# Substitutions in an antibody Fv against the archaeal ribosomal protein eS17

The target is the small ribosomal subunit protein eS17 from Nitrososphaerota, possibly one domain of it: MDRIRRISQTLLQRYPDRFTTDFEKNKEVLSELTIISSKTLRNHIAGYITKTLKTGSEEKEVIEAEAQAVQ

The starting binder is an antibody Fv, with H: for the heavy chain, L: for the light chain, and each chain numbered sequentially from its first residue: VH: QVQLVESGGGSVQPGRSLRLSCEASGFSFGDRRMHWVRQPPGKGLEWVSSISSSGSSIAYADSVKGRFTISRDNARNSLYLQMNSLRLEDTAFYYCAKLTIALFVDGPDYTYWGQGTLVTVSS VL: QSVLTQPPSASGTPGQRVTISCSGSSSIIGRYDIYWYQQLPGTAPKLLIYRNNERASGVPDRFSGSRSGTSASLAISGLRSEDEADYYCAADDIRTIPRWVFGTGTKVTVL

Modelled complex:
Amino acid sequence: MDRIRRISQTLLQRYPDRFTTDFEKNKEVLSELTIISSKTLRNHIAGYITKTLKTGSEEKEVIEAEAQAVQ
Amino acid sequence: QVQLVESGGGSVQPGRSLRLSCEASGFSFGDRRMHWVRQPPGKGLEWVSSISSSGSSIAYADSVKGRFTISRDNARNSLYLQMNSLRLEDTAFYYCAKLTIALFVDGPDYTYWGQGTLVTVSS
Amino acid sequence: QSVLTQPPSASGTPGQRVTISCSGSSSIIGRYDIYWYQQLPGTAPKLLIYRNNERASGVPDRFSGSRSGTSASLAISGLRSEDEADYYCAADDIRTIPRWVFGTGTKVTVL
Repeated sequence: MDRIRRISQTLLQRYPDRFTTDFEKNKEVLSELTIISSKTLRNHIAGYITKTLKTGSEEKEVIEAEAQAVQ
Repeated sequence: QVQLVESGGGSVQPGRSLRLSCEASGFSFGDRRMHWVRQPPGKGLEWVSSISSSGSSIAYADSVKGRFTISRDNARNSLYLQMNSLRLEDTAFYYCAKLTIALFVDGPDYTYWGQGTLVTVSS
Repeated sequence: QSVLTQPPSASGTPGQRVTISCSGSSSIIGRYDIYWYQQLPGTAPKLLIYRNNERASGVPDRFSGSRSGTSASLAISGLRSEDEADYYCAADDIRTIPRWVFGTGTKVTVL
């Protein structure tokens, strides 16, 4: 969903330290930063943010493991 | 009509305690981070503390950490500040506030402030 | 200890432009949203500007905000007698747990 992606990416760019890999905490942070009446949209945005950060964390661990293996 | 009404101020000696209350109406109090901000008479504003909608995320100014405790009761639309070990420099008007404008909104968003309650700490 | 420093006073005649500076460390101003509050005598503060340069609902366009590096500024063009008030900048620390810092305040006098 283009709207979910756009809002999520804007929030991550502007507030990179507010969000974590914890979906429930990200929902609370989202409710402080936005007023979006649709619960479905809020949950999708929080889910998108959570998945993005989990994927990024996993990718960083792989890169670090590969870099250490080259030694 | 939005209202934030503070109460519980008064005059006390150093080392004593007071508990401030703030009653909210006219907005979705339980969905918003709330703040205490103080202002010594004739002086500037100083942020004191904030608490997230669920109460799980709390912050304090360094000047009050360890002495003040913020809390809320969403069923009563109420915000509280327990002030222990009061000092002369804690003398101020204390405001209950919603300070921020949300980044993405379906309509207009506002900040809200109460009228303040006076706390005087003197020997 | 960290503060946002403002001039203690500013003045102008009706119709003039008054500018209020707000300065602090780059770790405060350069990384955080700047808000501006107006406080009329005997009243609670009222929001004028949020997120550096956005006017709050109902605020006239003669109020404007800007930010550059470690400095932020509020401009009041077309100064009116009702603009006589105290003005505070504030930084919303948007890191993991929100913390706020208020400026030292500026008293605007309309001559």

Every structure here is a computed model, and every effect on binding is a computational call, based on how a structure prediction model judges the interface, not a laboratory measurement.

1. We take the starting design as the reference, and the first candidate is H:S54P + H:D106T. In our computational screen, this pair was predicted to weaken binding, so the reference stays. In the reference, H:Ser54 in CDR-H2 hydrogen-bonds to the target's Glu28 through both its backbone and its side chain. H:Asp106 in CDR-H3 pairs backbone to backbone with the target's Ile35, rests against Ile36, and hydrogen-bonds to Ser37 at both its backbone and its side chain. Pro54 only leans on Glu28, and Thr106 keeps just the Ile35 pairing. A likely reason is the loss of polar contacts at both sites, though the pair does not say which site matters more.

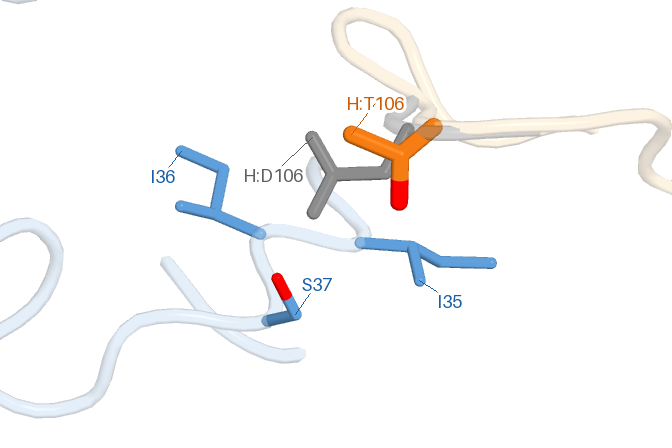
Close-up of H:D106T with target residues Ile35, Ile36 and Ser37; the old side chain is gray, the new one orange and the target's residues blue. The close-ups each come from a single predicted structure, whose polar contacts are dashed; a bond that most other predictions lack is treated as absent in the text.

2. The next candidate is H:D31E + L:I94Q. Basically, the pair pushes predicted binding upward, and it becomes the new reference. H:Asp31 in CDR-H1 has only marginal contact with the target's Ser31, and Glu31 does no more. The visible change is in CDR-L3. There, L:Ile94 sits against the target's Tyr15, while Gln94 covers both Tyr15 and Arg18 and adds a hydrogen bond to Arg18. A polar amide probably suits a charged arginine better than a purely greasy side chain does. Still, the two substitutions arrive together, so the credit is shared.

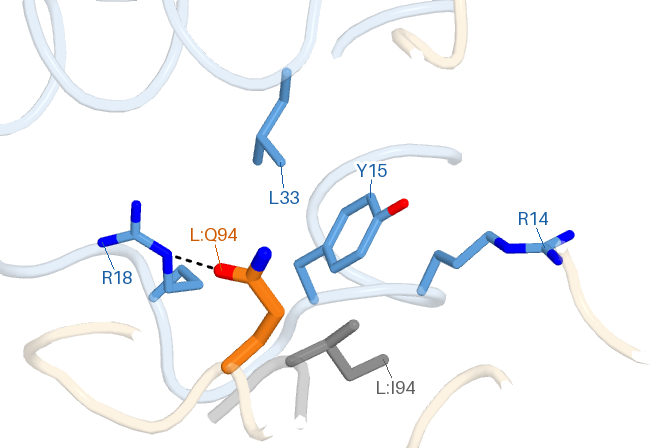
Close-up of L:I94Q with target residues Arg14, Tyr15, Arg18 and Leu33.

3. Now a candidate in the middle of CDR-H3: H:F104Y + H:D106L. With this pair, predicted binding weakens, and we keep the reference. H:Phe104 lies against the target's Ile7, Thr10, Leu11 and Thr34, and its backbone pairs with Ile35. In the model, Tyr104 holds none of that. Leu106 is left with slight contact to Ile35 and Ser37, in place of aspartate's hydrogen bonds. H:Arg32 also loses its packing on Ile35, while H:Ser53 gains a backbone hydrogen bond to Glu28. Tyrosine's extra hydroxyl may be unwelcome beside Ile7 and Leu11, but Leu106 could account for part or all of the loss.

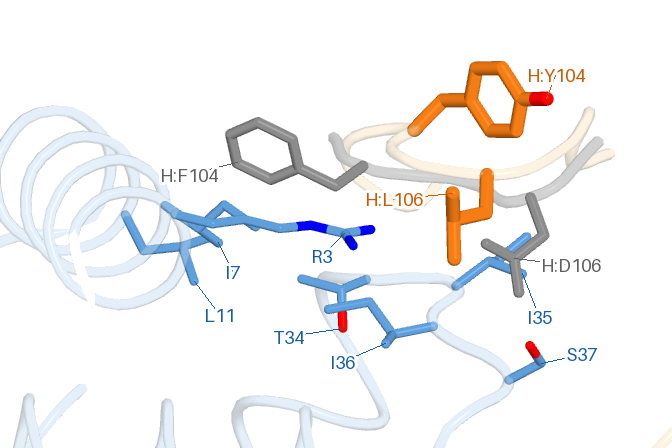
Close-up of H:F104Y and H:D106L with target residues Arg3, Ile7, Leu11, Thr34, Ile35, Ile36 and Ser37.

4. Back to CDR-H2 for a single substitution, H:S57D. It leaves predicted binding to the target about unchanged, and the reference stays. H:Ser57 has no lasting contact with the target. Asp57 brings a negative charge near the target's Glu28, which is also negative. On charge alone we would expect a penalty, and the prediction shows none. The contacts don't explain why; perhaps the repulsion is simply too weak to register.

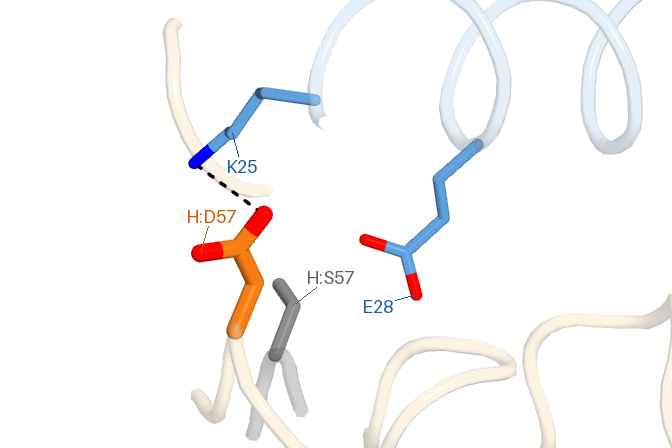
Close-up of H:S57D with target residues Lys25 and Glu28.

5. This candidate spans both chains: H:S54T + H:D109E + L:R31K. Flag on this trio: possible affinity loss, by prediction, so it is not carried forward. Thr54 keeps a side-chain hydrogen bond to the target's Glu28 but loses the backbone one that H:Ser54 makes. H:Asp109, in CDR-H3, packs against the target's Ile35, and Glu109 hardly reaches it. In CDR-L1, L:Arg31 forms a salt bridge with the target's Asp17. Lys31 keeps that bridge, as its positive charge allows, and also settles against Pro16. The lost contacts are therefore on the heavy chain, which makes those two changes the likelier cause, but nothing here separates them.

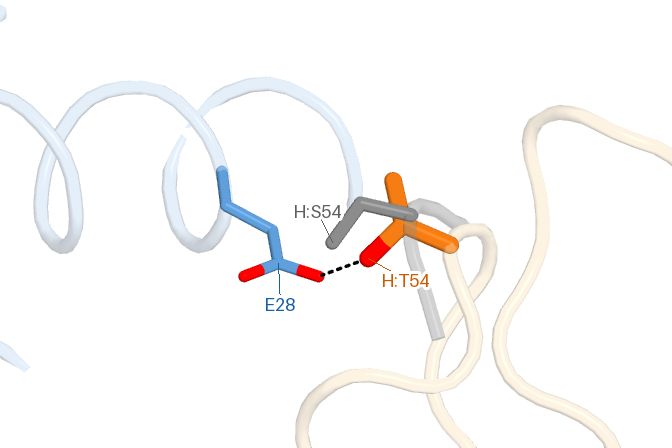
Close-up of H:S54T with target residue Glu28.

6. Next, one substitution in CDR-H1: H:R33Q. In our computational screen, it was predicted to weaken binding, and the reference holds. H:Arg33 packs on the target's Glu32 and forms a salt bridge with it, despite sitting near the like-charged Arg18. Gln33 still packs on Glu32 and gains a backbone hydrogen bond to it. H:Thr100 also picks up contact with Glu32, while L:Pro98 loses its packing on Arg18. Because this is a single change, the inference is fairly clean: neutral glutamine cannot replace the salt bridge, and the new hydrogen bonds don't seem to make up for it.

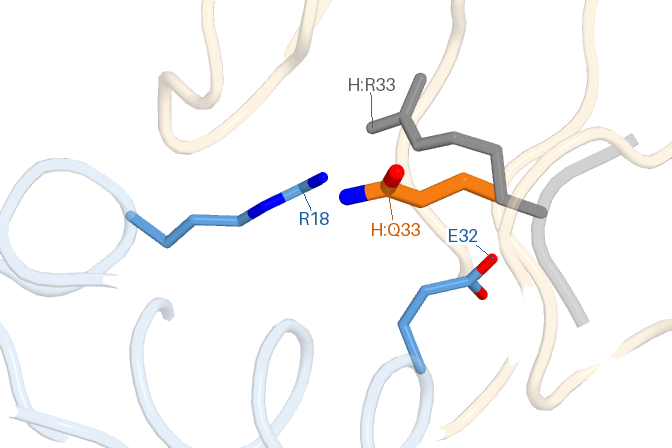
Close-up of H:R33Q with target residues Arg18 and Glu32.

7. Here is a heavy-chain trio: H:R32K + H:I101V + H:V105G. Basically, it pushes predicted binding upward, and it becomes the reference. H:Arg32 in CDR-H1 packs on the target's Ile35. Lys32 instead hydrogen-bonds through its side chain to the backbones of the target's Ser31 and Thr34. In CDR-H3, H:Val105 packs on Ile35 and Gly105 has only a trace of that contact, while residue 101 has no steady contact in either form. H:Ser53 gains a backbone hydrogen bond to Glu28, and L:Arg51 stops packing on Arg14. The lysine's new polar contacts are a plausible source of the gain, but the trio doesn't isolate them.

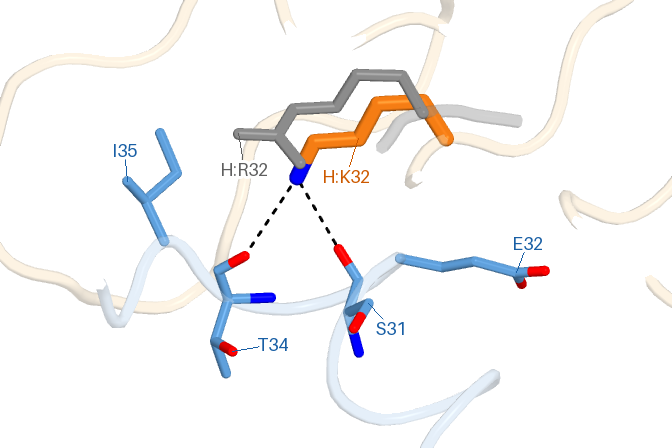
Close-up of H:R32K with target residues Ser31, Glu32, Thr34 and Ile35.

8. Over to CDR-L1, with L:D33G. With this substitution, predicted binding holds about steady, and the reference stays. L:Asp33 forms a salt bridge with the target's Arg14, and glycine, having no side chain, gives it up. Other contacts shift too. L:Arg31 loses its salt bridge with Asp17 and L:Gln94 its packing on Tyr15, but L:Tyr32 moves onto Tyr15 and L:Asp92 forms a salt bridge with Arg18. One possible reading is that these gains offset the losses.

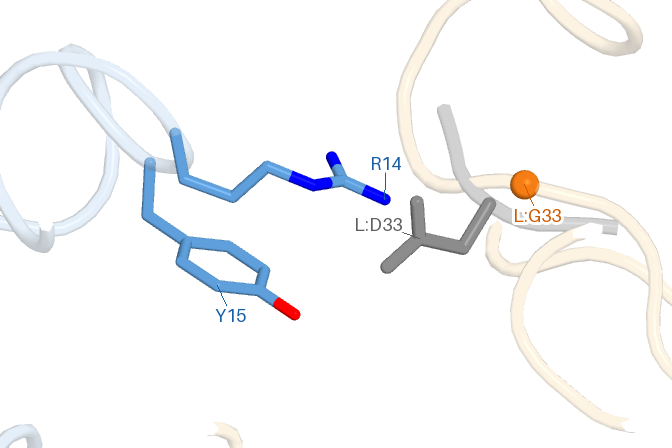
Close-up of L:D33G with target residues Arg14 and Tyr15.

9. This candidate adds two large side chains, one per chain: H:S52R + L:P98W. The pair weakens predicted binding to the target, and by a wide margin, so the reference stays. H:Ser52 hydrogen-bonds to the target's Glu28. Arg52 packs on Glu28 and makes a salt bridge with Glu32, which looks good on paper. But L:Pro98 rests on the target's Arg18, and Trp98 finds no steady contact at all. Elsewhere, H:Lys32 loses its bond to the Thr34 backbone, and H:Asp106 loses its packing on Ile36 and its bond to the Ser37 backbone. The added bulk may disturb neighboring contacts, but we can't say which residue is responsible.

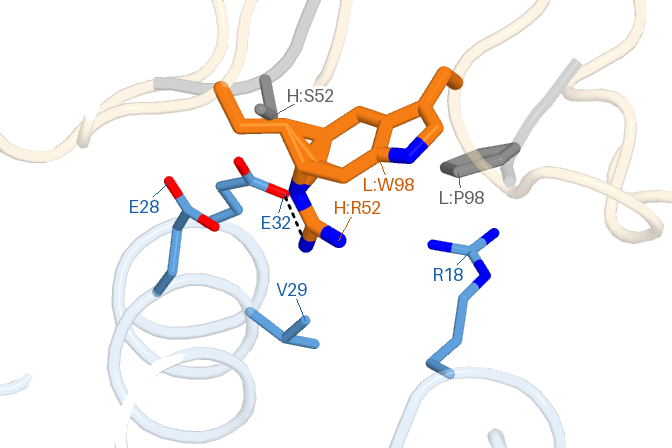
Close-up of H:S52R and L:P98W with target residues Arg18, Glu28, Val29 and Glu32.

10. Staying on the light chain, we try L:R31I + L:T96I. Flag on this pair: possible affinity loss, by prediction, and the reference is kept. L:Arg31 has its salt bridge with the target's Asp17, and Ile31 has no steady contact. L:Thr96, in CDR-L3, grazes Asp17 and Arg18, and Ile96 does the same. H:Asp106 also loses its packing on Ile36. Greasy isoleucines may be a poor match for a charged patch of the target, but the two changes aren't separated.

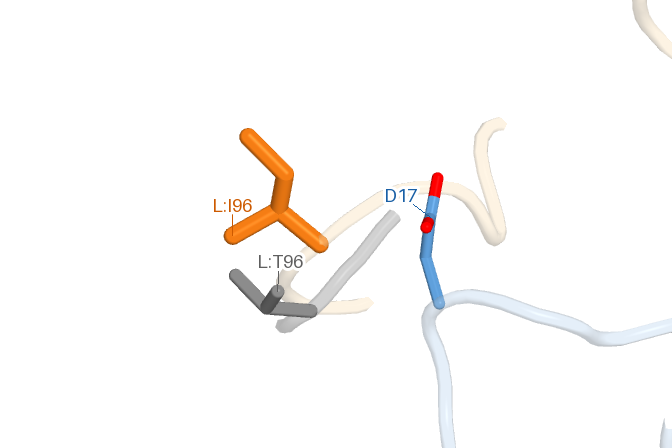
Close-up of L:T96I with target residue Asp17.

11. Now a single change in CDR-H3, H:D109L. In our computational screen, it was predicted to weaken binding, so we stay with the reference. This one is worth a pause, because H:Asp109 packs on the target's Ile35, and leucine ought to like an isoleucine. In the model, though, Leu109 makes less contact with Ile35, not more. H:Asp106 also loses its packing on Ile36 and its bond to the Ser37 backbone. The loss may come largely through those neighboring contacts; the model doesn't show why they shift.

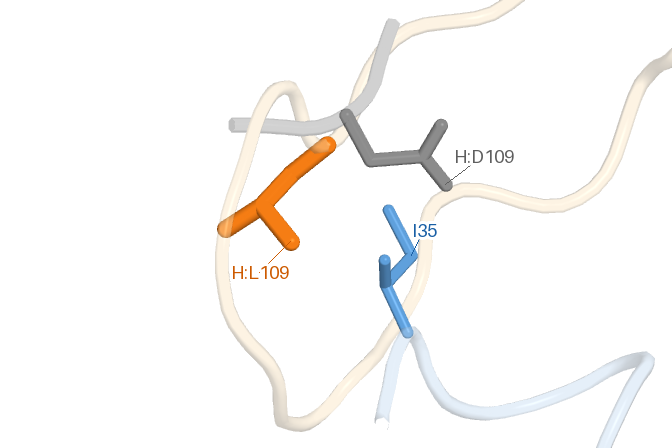
Close-up of H:D109L with target residue Ile35.

12. Next comes L:R31G + L:P98Y. Basically, the pair pushes predicted binding downward, and a long way, so the reference stays. Gly31 drops the salt bridge with the target's Asp17. L:Pro98 packs on Arg18, whereas Tyr98 hydrogen-bonds to Arg18 and Glu32, and L:Asp33 gains contact with Tyr15. Against that, H:Lys32 loses its bonds to the backbones of Ser31 and Thr34, and H:Leu103 loses its packing on Arg14. A large aromatic ring in place of a compact proline may upset the heavy chain's contacts, though the glycine travels with it.

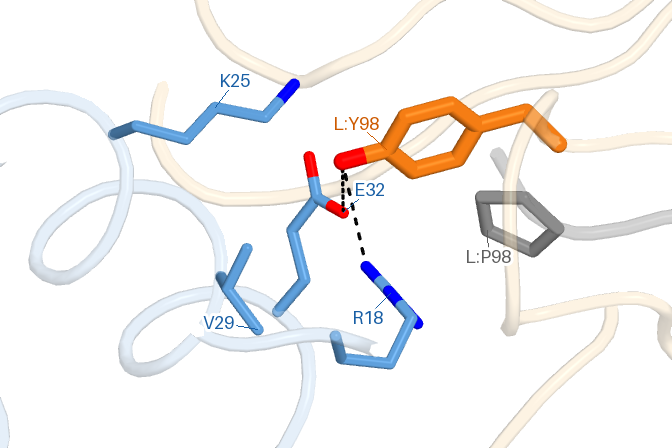
Close-up of L:P98Y with target residues Arg18, Lys25, Val29 and Glu32.

13. So we look at L:R31G alone. With it, predicted binding holds about steady, and the reference is unchanged. The salt bridge between L:Arg31 and the target's Asp17 disappears, and no other contact shifts noticeably. That bridge apparently adds little to the prediction, perhaps because it is a peripheral charge pair. This also helps with the previous candidate: its large predicted loss probably needs Tyr98, either alone or in combination with the glycine.

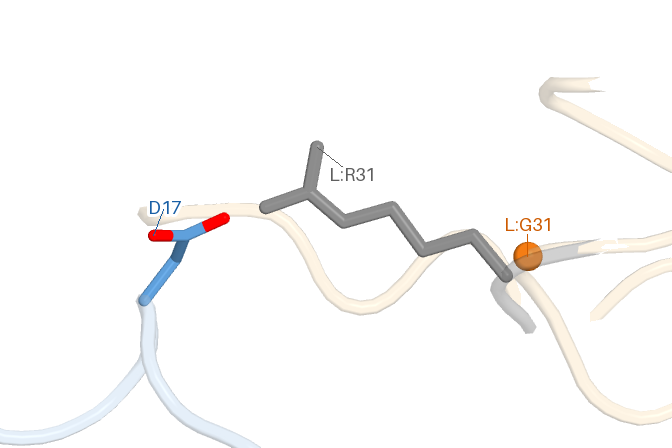
Close-up of L:R31G with target residue Asp17.

14. Back to CDR-H1 for H:E31L + H:R33D. The pair weakens predicted binding to the target severely, and the reference stays. H:Glu31 only brushes the target, while Leu31 packs on Ser31 and Arg42. At position 33, arginine's salt bridge with the target's Glu32 gives way to an aspartate of the same charge as Glu32, although a backbone hydrogen bond to it appears. H:Ser53 loses its hydrogen bonds to Glu28, and H:Leu103 its packing on Arg14. Placing negative against negative is the likely problem, with Leu31's share unknown.

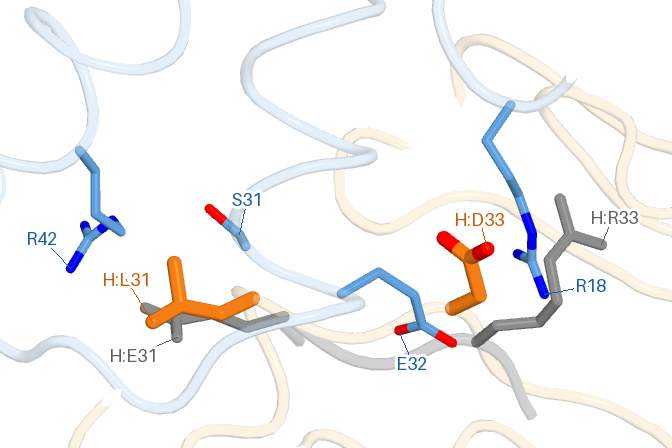
Close-up of H:R33D and H:E31L with target residues Arg18, Ser31, Glu32 and Arg42.

15. One substitution in CDR-H3: H:G107L. Flag on this one: possible affinity gain, by prediction, and it becomes the reference. H:Gly107 has only faint contact with the target's Ile35, while Leu107 packs on it. No other contact changes noticeably, so the inference is simple: a hydrophobic side chain covers a hydrophobic residue that glycine leaves largely bare.

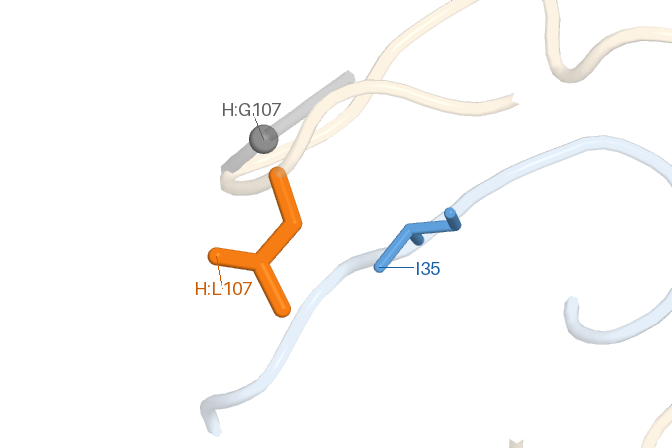
Close-up of H:G107L with target residue Ile35.

16. Same position, different chemistry: H:L107K. In our computational screen, it was predicted to leave binding about unchanged, so the reference stays. Lys107 packs on the target's Ile35 just as H:Leu107 does. H:Asp106 gains packing on Ser37, and H:Ala102 loses its own on Ile35. Lysine has a long hydrocarbon stretch before its charge, which may be enough to cover the isoleucine.

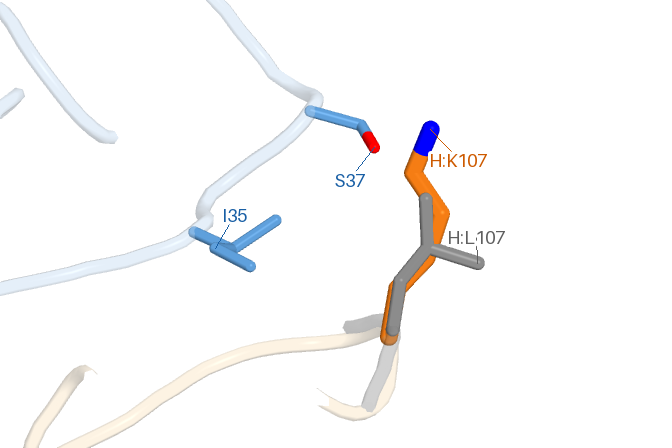
Close-up of H:L107K with target residues Ile35 and Ser37.

17. Now a trio across CDR-H1 and CDR-H2: H:K32R + H:S52P + H:S53T. Basically, it pushes predicted binding downward by a large step, and the reference holds. H:Lys32 bonds to the backbones of the target's Ser31 and Thr34, and Arg32 keeps only the Ser31 bond. H:Ser52 barely meets Glu28 and Glu32, while Pro52 packs on Glu28. Thr53 keeps serine's hydrogen bond to Glu28. The lost Thr34 bond is the one visible deficit, but it looks small beside the size of the predicted drop, so the contacts leave much of this result unexplained.

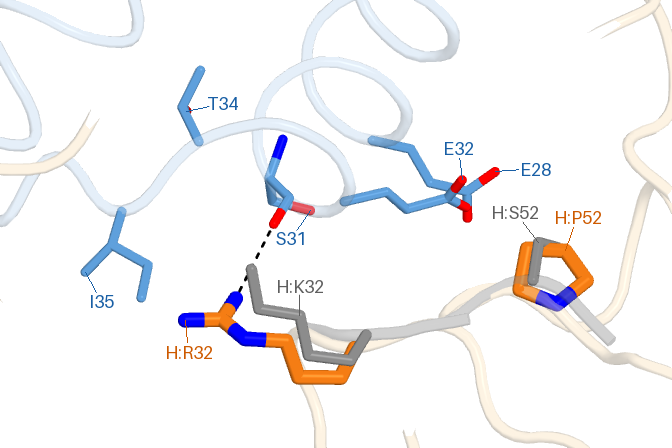
Close-up of H:K32R and H:S52P with target residues Glu28, Ser31, Glu32, Thr34 and Ile35.

18. The candidate here is H:S28T + H:L107G + H:T111D. With this trio, predicted binding weakens greatly, and the reference stays. Residues 28 and 111 have no steady contact with the target before or after. Gly107 gives up leucine's packing on the target's Ile35. H:Lys32 also loses both its backbone bonds, and H:Phe104 its packing on Thr34, while H:Ser56 gains a hydrogen bond to Glu28. Losing the hydrophobic cover on Ile35 probably contributes, but the contacts don't explain the wider disruption, and the other two changes may play a part.

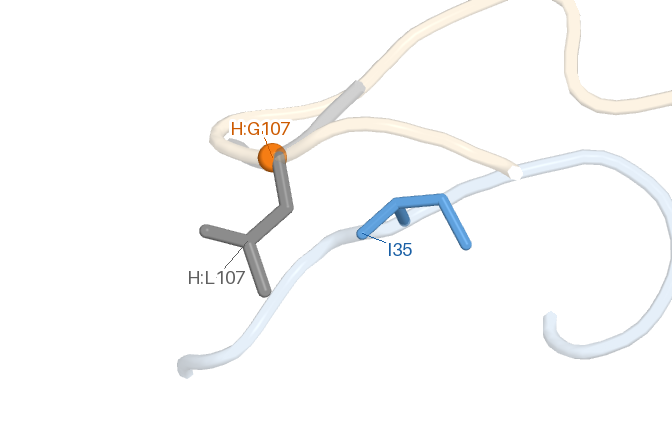
Close-up of H:L107G with target residue Ile35.

That leaves the current reference as the overall best. It carries H:D31E, H:R32K, H:I101V, H:V105G, H:G107L and L:I94Q, and it is predicted to bind far better than the starting design: VH: QVQLVESGGGSVQPGRSLRLSCEASGFSFGEKRMHWVRQPPGKGLEWVSSISSSGSSIAYADSVKGRFTISRDNARNSLYLQMNSLRLEDTAFYYCAKLTVALFGDLPDYTYWGQGTLVTVSS VL: QSVLTQPPSASGTPGQRVTISCSGSSSIIGRYDIYWYQQLPGTAPKLLIYRNNERASGVPDRFSGSRSGTSASLAISGLRSEDEADYYCAADDQRTIPRWVFGTGTKVTVL

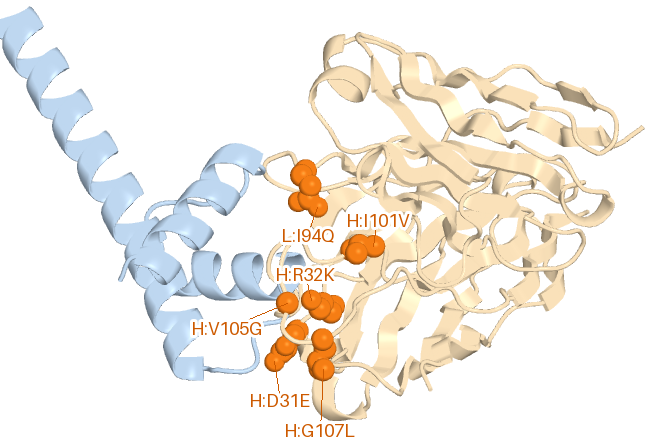
The whole final complex, with the target pale blue, the binder pale orange, and the side chains that differ from the start shown as orange spheres.

So what does this target want from a binder, as far as the predictions go? They favor a heavy chain that does most of the work. At the center, H:Phe104 offers an aromatic, hydroxyl-free side chain to the target's Ile7, Thr10, Leu11 and Thr34. Next to it, H:Asp106 supplies hydrogen bonds to Ser37. Both threonine and leucine at 106 appear in weaker candidates, though always with a partner change. The target's Ile35 wants cover from position 107, where leucine or lysine serves and glycine does not. H:Asp109 is best left alone: leucine loses on its own, and glutamate sits in a losing trio.

The target's Glu32 wants a positive charge, and H:Arg33 provides it. Neutral glutamine is predicted to be worse, and aspartate, tested alongside another change, much worse. Glu28 favors small serines at H:53 and H:54 that can hydrogen-bond to it; proline and threonine at 54 both appear in losing sets. Arginine and proline at H:52 do too. Lysine at H:32 looks better than arginine for reaching the backbones of Ser31 and Thr34, though it was never tested alone.

On the light chain, the predictions favor a polar glutamine at L:94 beside Tyr15 and Arg18, and a compact proline at L:98. Tryptophan and tyrosine there both accompany large predicted losses, again with partners. The salt bridges from L:Arg31 and L:Asp33 look dispensable, since glycine at either position changes little. The things to avoid, then, are a negative charge facing Glu32, bulky aromatics at L:98, and any swap that gives up the hydrogen bonds of H:Asp106. An attractive new contact is not enough if its neighbors let go.